Engineer: The target is a bacterial Cyclic-phosphate processing Receiver domain-containing protein.

Target sequence: MKIFGKKTKILIVGDHGSPLERLKGRFDIFWPPDIPAKTTAVYCAWADEAIEAIKEYRPDILLLNYAFLQDEKTGRDVARWIDQNYRTPIRVAAHSDRSEEDLRQLFAGTECVKDFICGDRIKEFVEDCTREEKADGD

Starting nanobody, numbered sequentially: EVQLQESGGGLVQAGGSLRLSCAASGSIYKIYLAGWYRQAPGKQREVVAVITSGGFTDYVDSVKGRFTISRDNAKNTVYLQMNSLKPEDTAVYYCNVHYFGDDLLSEWGKGTLVTVSS

The predicted pose of the binder on its target:
Amino acid sequence: MKIFGKKTKILIVGDHGSPLERLKGRFDIFWPPDIPAKTTAVYCAWADEAIEAIKEYRPDILLLNYAFLQDEKTGRDVARWIDQNYRTPIRVAAHSDRSEEDLRQLFAGTECVKDFICGDRIKEFVEDCTREEKADGD
Amino acid sequence: EVQLQESGGGLVQAGGSLRLSCAASGSIYKIYLAGWYRQAPGKQREVVAVITSGGFTDYVDSVKGRFTISRDNAKNTVYLQMNSLKPEDTAVYYCNVHYFGDDLLSEWGKGTLVTVSS
């Protein structure tokens, strides 16, 4: 994670939770004080909206859904765009209600997707990533 | 830093129309998400309509079919066209924008009063 006063930037992209529900705060994630992270959830109806969010926000951790409501392109297309065009360090986890095995198949052929999170285990995943960094002493 | 300038509120008879505008200025380059909210006397502020950077829109049920949110990306301006207005639409209307900077930031307008008389 980051050093001295910087929080780990986590971006969640996909069609989970409409923009209306997100403005109502239904998908807020609150971190305990020993987890220096902040989470931003961005509703994306199209893959290009996800790509724009990644370029503008430059997250440390990306949680990437497979489906986009309005698009033939998928999270796999976003991951391939990252592989081909994105040079900033980024940890990418595939995330959906699908099983980990299904997600591995859906994201087959991408290099950047190293983690596969099924269901609502986002908080556990981020906590593990943050504790791993503390254990490394940096 | 983003500054918001709202316009278009006023007094209108039931059945009438108004168009609200919210112009964002300053150092903003991309508005990711914009919305209109309203607060009636004695009530909590509630979201009315939202629009994403790519143009996806959503509305609370009470305004669907009557209100239309839109945006002009070149001007960083968000609009709310309000048709078939009802007395229950009377409220202070607020624009809220979310935009990318070094962080994801948001700003609120100061509000504009819409009064719908019977």
């Amino acid at each position: 994670m980051k050093i001295f006063g910087k929080k780990t930037k986590i971006l969640i992209v996909g069609d989970h939770g409409s923009p209306l529900e997100r403005l109502k705060g239904r998908f807020d994630i609150f971190w305990p004080p020993d987890i220096p992270a902040k989470t931003t959830a961005v509703y994306c109806a199209w893959a290009d909206e996800a790509i724009e969010a990644i370029k503008e926000y430059r997250p440390d951790i990306l949680l990437l859904n497979y489906a986009f409501l309005q698009d033939e392109k998928t999270g796999r297309d976003v991951a391939r765009w990252i592989d081909q065009n994105y040079r900033t360090p980024i940890r990418v986890a595939a995330h959906s209600d699908r099983s980990e095995e299904d997600l591995r198949q859906l994201f087959a052929g991408t290099e950047c997707v190293k983690d596969f999170i099924c269901g609502d285990r986002i908080k556990e995943f981020v906590e593990d990533c943050t504790r791993e960094e503390k254990a490394d002493g940096d | 830093e983003v500054q918001l300038q709202e316009s278009g509120g006023g007094l209108v008879q039931a059945g009438g129309s108004l168009r609200l505008s919210c112009a964002a200025s300053g150092s903003i380059y991309k508005i990711y998400l914009a919305g209109w909210y309203r607060q009636a006397p004695g009530k909590q502020r509630e979201v009315v309509a939202v629009i994403t950077s790519g143009g996806f829109t959503d509305y609370v049920d009470s305004v669907k079919g009557r209100f239309t949110i839109s945006r002009d990306n070149a001007k960083n301006t968000v609009y709310l066209q309000m048709n078939s207005l009802k007395p229950e639409d009377t409220a202070v209307y607020y624009c809220n924008v979310h935009y990318f900077g070094d962080d994801l930031l948001s700003e609120w307008g100061k509000g504009t009063l819409v009064t719908v008389s019977s």

Analyst: All structures and outcomes here are computed predictions, and none comes from an assay.

Engineer: What happens with Y to N at position 32, L to F at 33, S to I at 53 and F to W at 56?

Analyst: The set is computed to be unfavorable, so the starting design stays. Originally, binder Y32 rests on target V42 and hydrogen-bonds to the Y43 backbone, binder L33 meets target L23, and binder F56 lies against a patch including target P19, Y43 and W46. The variant cannot be placed reliably, and no single edit can be blamed.

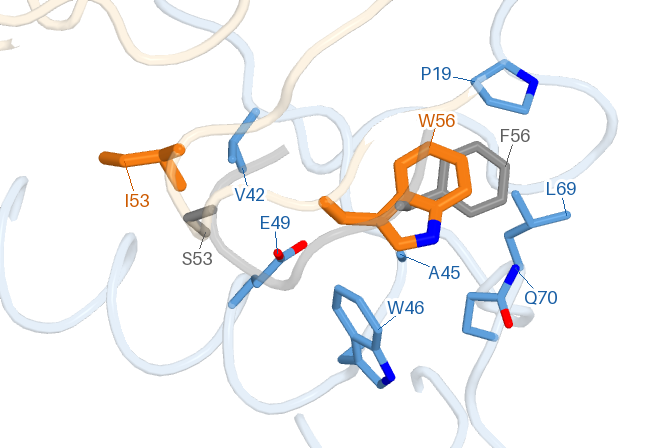
F to W at 56 and S to I at 53 near target P19, W46 and E49, with old side chains gray, new ones orange and target residues blue. Each close-up shows one of several predicted models, with close polar atoms joined by dashes; only those that persist from model to model count as bonds in the text.

Engineer: How about F to R at position 56 and D to E at 58, both in CDR2?

Analyst: This pair is computed to be favorable and becomes the best design so far. Binder R56 gives up much of the phenylalanine's patch but keeps target W46 and forms salt bridges with D48 and E49. Binder E58 still touches target L20, and adds hydrogen bonds to its backbone and to S18. Complementary charge and longer reach plausibly both help.

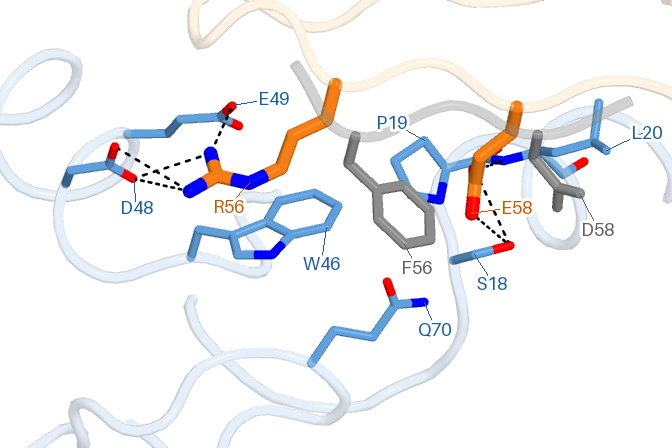
F to R at 56 and D to E at 58, with target S18, L20, W46, D48 and E49.

Engineer: And D to E at position 103, in CDR3?

Analyst: It is computed to be unfavorable and is dropped. Either acid only grazes the target, while binder T52, G54 and R56 lose their bonds to target E49. The local contacts don't explain that distant change.

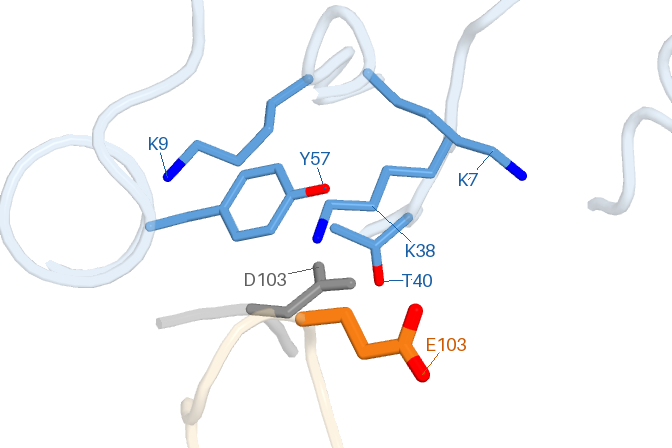
D to E at 103, with target K7, K9, K38 and Y57.

Engineer: What about R to Y at position 56, H to Q at 98, D to G at 103 and L to V at 104?

Analyst: Against the best design so far, these are computed to be unfavorable. The binder shifts, and its Y56 lies against target P19 and W46 without the arginine's salt bridges. The shorter binder V104 keeps target T40 but loses V42. Either loss could matter; positions 98 and 103 remain marginal contacts.

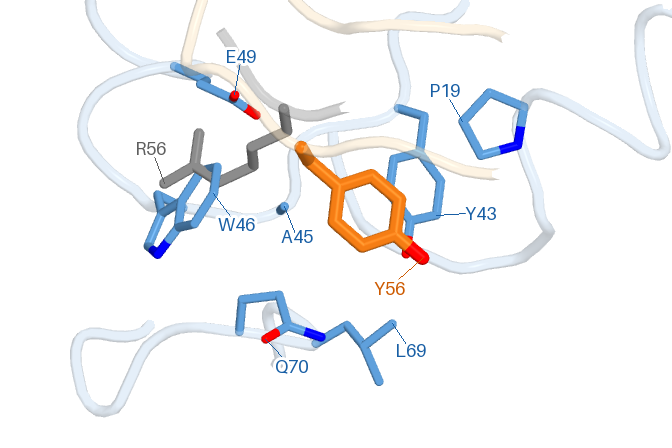
R to Y at 56, with target P19, W46 and E49.

Engineer: Suppose we take E to D at position 58, H to E at 98, L to V at 104 and S to E at 106.

Analyst: That is computed to be strongly unfavorable, with no dependable binding arrangement. Shortening binder E58 may cost its hydrogen bonds to target S18 and L20, and shortening binder L104 may loosen its fit against target T40 and V42. The added acids confound both readings.

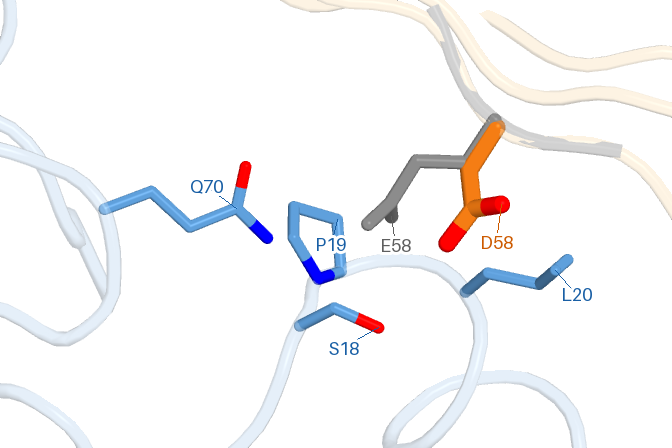
E to D at 58, with the variant overlaid on the earlier pose beside target S18 and L20.

Engineer: What comes of G to V at position 54, H to Y at 98, Y to W at 99 and D to E at 103?

Analyst: Together they are computed to be favorable, and all are carried forward. Binder V54 trades glycine's backbone hydrogen bond to target E49 for packing against D48 and E52. Binder Y98 reaches target L23, where histidine only brushed I29. Binder W99 has no consistent contact and E103 very little, so added packing at 54 and 98 is a plausible but untested explanation.

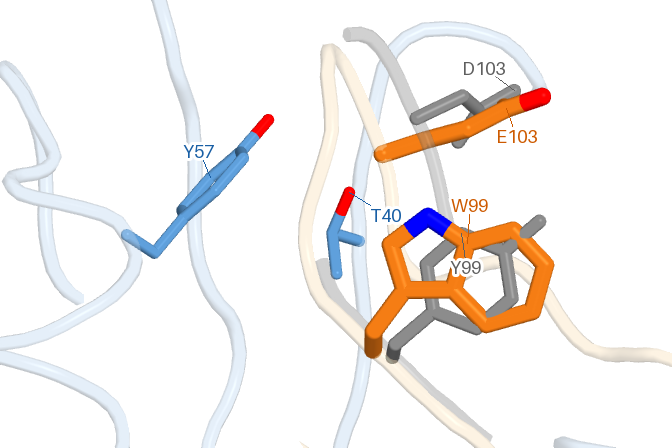
D to E at 103 and Y to W at 99, with the old binder overlaid on the new pose near target T40 and Y57.

Engineer: How do R to V at position 56 and E to N at 58 fare?

Analyst: They are computed to be strongly unfavorable, and the binder's placement becomes uncertain. Valine cannot reproduce binder R56's salt bridge with target D48. Asparagine, shorter and uncharged, may miss the bonds binder E58 makes to target S18 and L20.

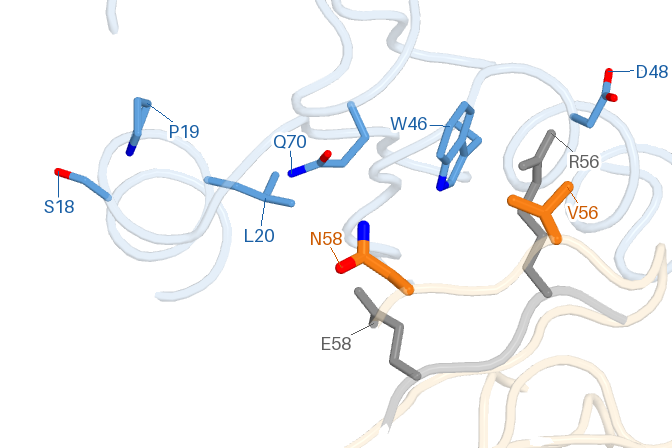
E to N at 58 and R to V at 56, with target S18, L20, W46 and D48.

Engineer: And T to D at position 52 with V to A at 54?

Analyst: The pair is computed to be strongly unfavorable, yielding no credible complex. In the best design so far, binder T52 sits against target P19 and E49, and binder V54 against target D48 and E52. Aspartate probably faces repulsion from these acids, while alanine offers less surface.

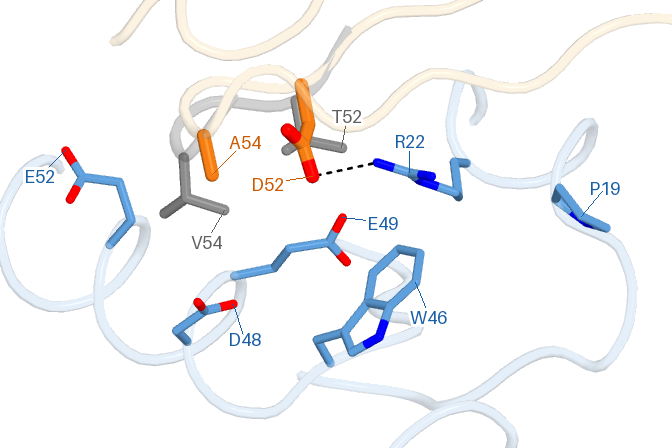
T to D at 52 and V to A at 54, with target P19, D48, E49 and E52.

Engineer: What about Y to F at position 32, in CDR1, and G to S at 101?

Analyst: This design is computed to be favorable and takes over as the best design so far. Binder Y32 was hydrogen-bonding to the target's E49 backbone and touching E52 and A53. Without the hydroxyl, F32 settles against target I29, V42 and C44, a nonpolar patch that seems suited to a plain ring. Binder position 101 only skims target Y57 either way, though a contribution from it cannot be excluded.

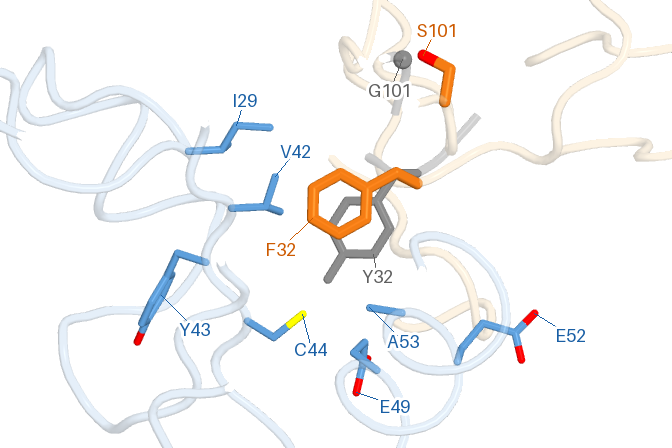
Y to F at 32 and G to S at 101, with target I29, V42, C44 and E49.

Engineer: Does K to R at position 30 change anything?

Analyst: It is computed to be about neutral, so lysine stays. Binder K30 forms a salt bridge with target E56, whereas arginine pairs with target E52. One charge pair apparently substitutes for the other.

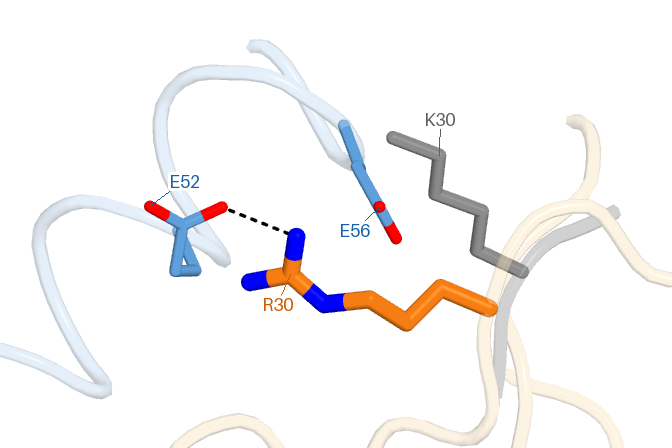
K to R at 30, with target E52 and E56.

Engineer: And V to H at position 54?

Analyst: That edit is computed to be unfavorable. Histidine keeps valine's contacts with target D48 and E52 but loses E49, and binder F32 comes away from target I29 and C44. The larger ring may disturb how the neighboring loop sits.

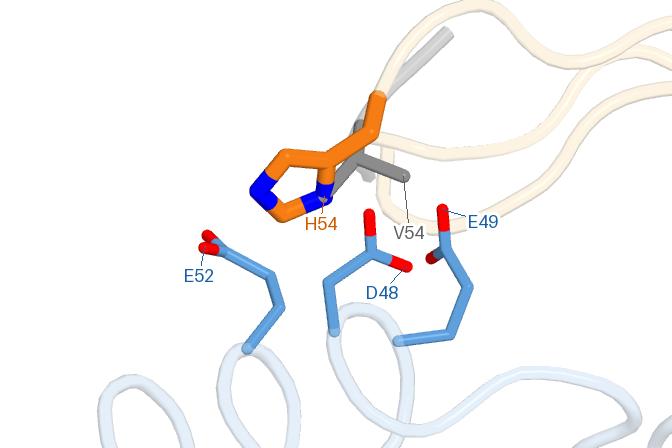
V to H at 54, with target D48, E49 and E52.

Engineer: What follows from Y to L at position 98 and L to W at 104?

Analyst: These are computed to be strongly unfavorable, with no trustworthy fit. Binder Y98 had covered target I29 and F30, and binder L104 target F30 and V42. Leucine may leave a gap, or tryptophan may crowd this shared surface.

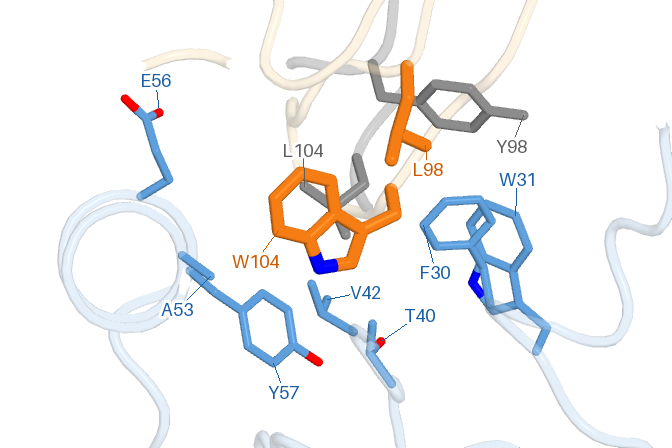
L to W at 104 and Y to L at 98, with target F30, T40, V42 and Y57.

Engineer: How about R to L at position 56 and F to S at 100?

Analyst: The combination is computed to be strongly unfavorable, and the complex is no longer well defined. It removes binder R56's salt bridge with target E49, along with the F100 ring that lies on the target helix at E52, A53, E56 and Y57. Either loss might suffice.

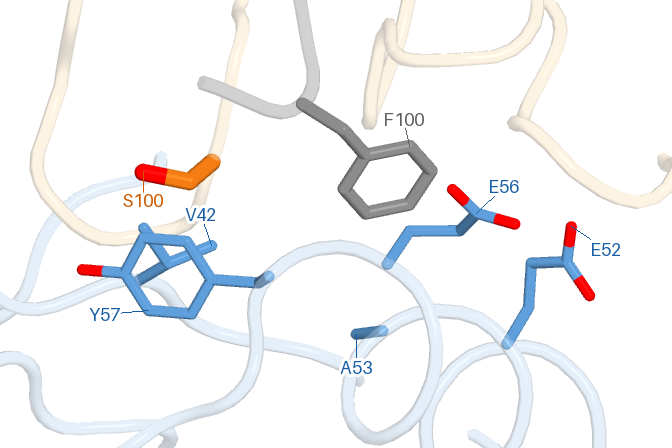
F to S at 100, with the variant overlaid on the earlier pose beside target E52, A53, E56 and Y57.

Engineer: Consider Y to S at position 29, E to D at 58, Y to F at 98 and L to E at 105.

Analyst: This set is computed to be unfavorable. The binder shifts, and its D58 touches target L20 without glutamate's hydrogen bonds. Binder F98 loses tyrosine's contacts with target I29 and F30. Binder positions 29 and 105 make no lasting contact before or after, so 58 and 98 are the likelier causes.

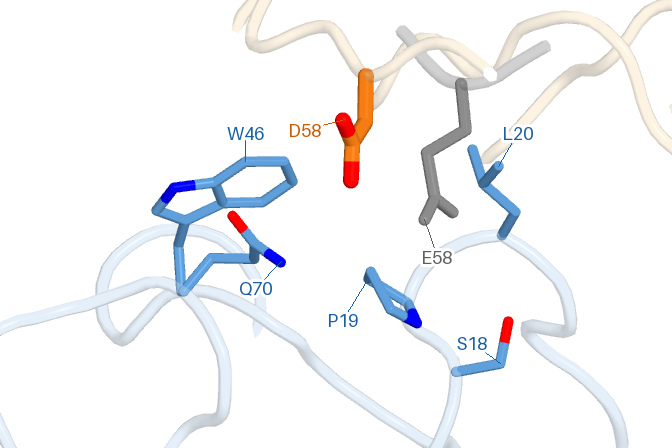
E to D at 58, with target S18, P19 and L20.

Engineer: What does L to F at position 104 do?

Analyst: On its own it is computed to be favorable, giving a new best design so far. Binder F104 keeps leucine's contacts with target F30 and V42 and extends to I29 and Y57. The broader ring seems to fill this hydrophobic surface better, even though binder Y98 leaves target F30 and binder F100 leaves target Y57.

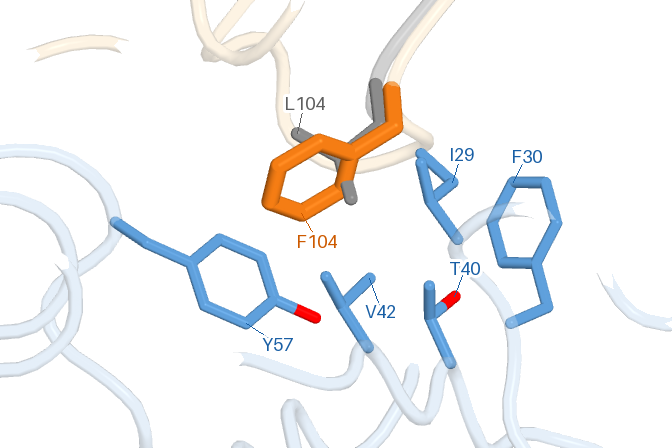
L to F at 104, with target I29, F30, V42 and Y57.

Engineer: And R to L at position 56 with E to D at 58?

Analyst: They are computed to be strongly unfavorable, leaving no reliable placement. Leucine cannot pair with target E49 as binder R56 does, and aspartate probably falls short of the hydrogen bonds at target S18 and L20.

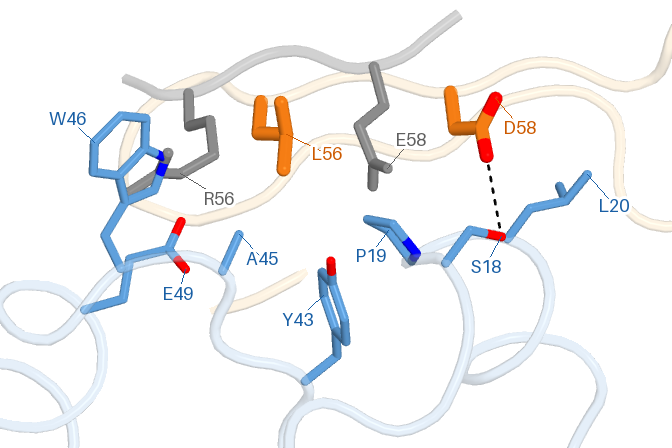
E to D at 58 and R to L at 56, with target S18, L20, W46 and E49.

Engineer: What about F to L at position 100?

Analyst: This single edit is computed to be strongly unfavorable. Leucine keeps target A53 and E56, loses E52, and gains V42 and Y57. Meanwhile binder E103 loses a salt bridge with target K7, and binder F104 loses target Y57. The ring may hold CDR3 in place, though the contacts hardly account for so large an effect.

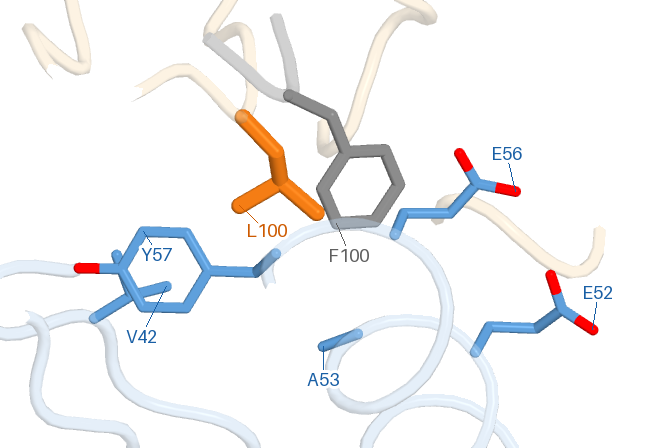
F to L at 100, with target V42, E52, A53, E56 and Y57.

Engineer: How do E to I at position 58 and F to N at 100 turn out?

Analyst: Both together are computed to be strongly unfavorable, with no convincing complex. Isoleucine's side chain cannot hydrogen-bond to target S18 or L20, and asparagine offers little to replace binder F100's ring against the target helix.

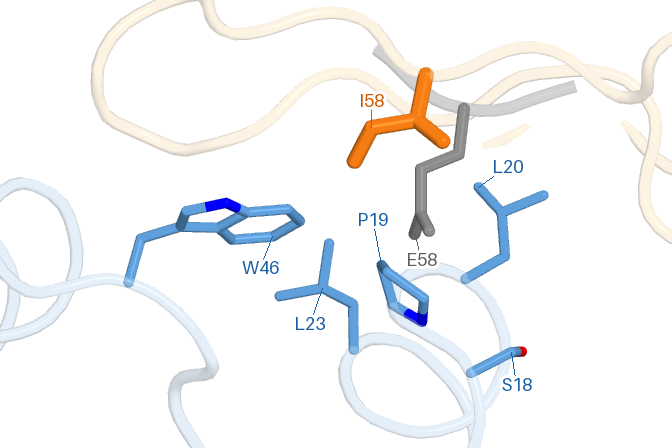
E to I at 58, with target S18, P19 and L20.

Engineer: Which design is best overall?

Analyst: The one that gains F104, computed to be far more favorable than the start, with a confidently predicted interface. It also carries F32, V54, R56, E58, Y98, W99, S101 and E103.

Its sequence is: EVQLQESGGGLVQAGGSLRLSCAASGSIYKIFLAGWYRQAPGKQREVVAVITSVGRTEYVDSVKGRFTISRDNAKNTVYLQMNSLKPEDTAVYYCNVYWFSDEFLSEWGKGTLVTVSS

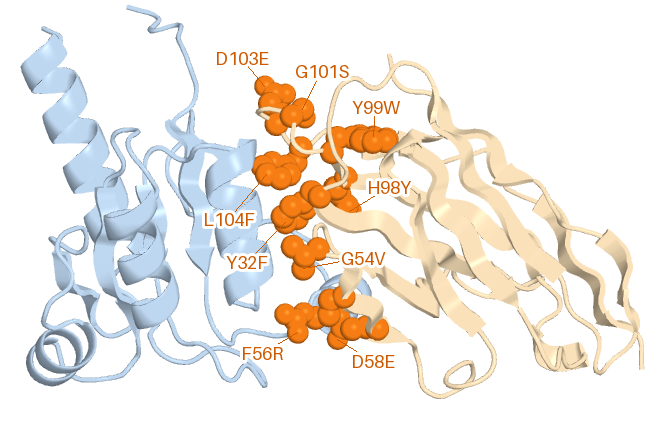
The final complex, with the target pale blue, the binder pale orange and side chains that differ from the start as orange spheres.

Engineer: What does this target want from a binder?

Analyst: The predictions favor phenylalanines at binder positions 32 and 104 over target I29 and V42, and another at 100 against the helix around A53. Binder Y98 borders that patch, touching target I29 and hydrogen-bonding to D28. Only the preferences at 100 and 104 are isolated by single edits.

In CDR2, they favor compact T52 and V54 beside target E49, positive R56 against target W46 and E49, and the long acid E58 reaching target S18 and the L20 backbone. Binder framework V47 and V60 also cover target L20. At the edges, lysine or arginine at binder 30 meets the helix's acids, while binder D102 and E103 pair with target K9 and K7.

They disfavor leucine at 100 and histidine at 54. On the weaker evidence of combined edits, they also argue against an acid at 52, losing the positive charge at 56, and shortening or neutralizing the side chain at 58.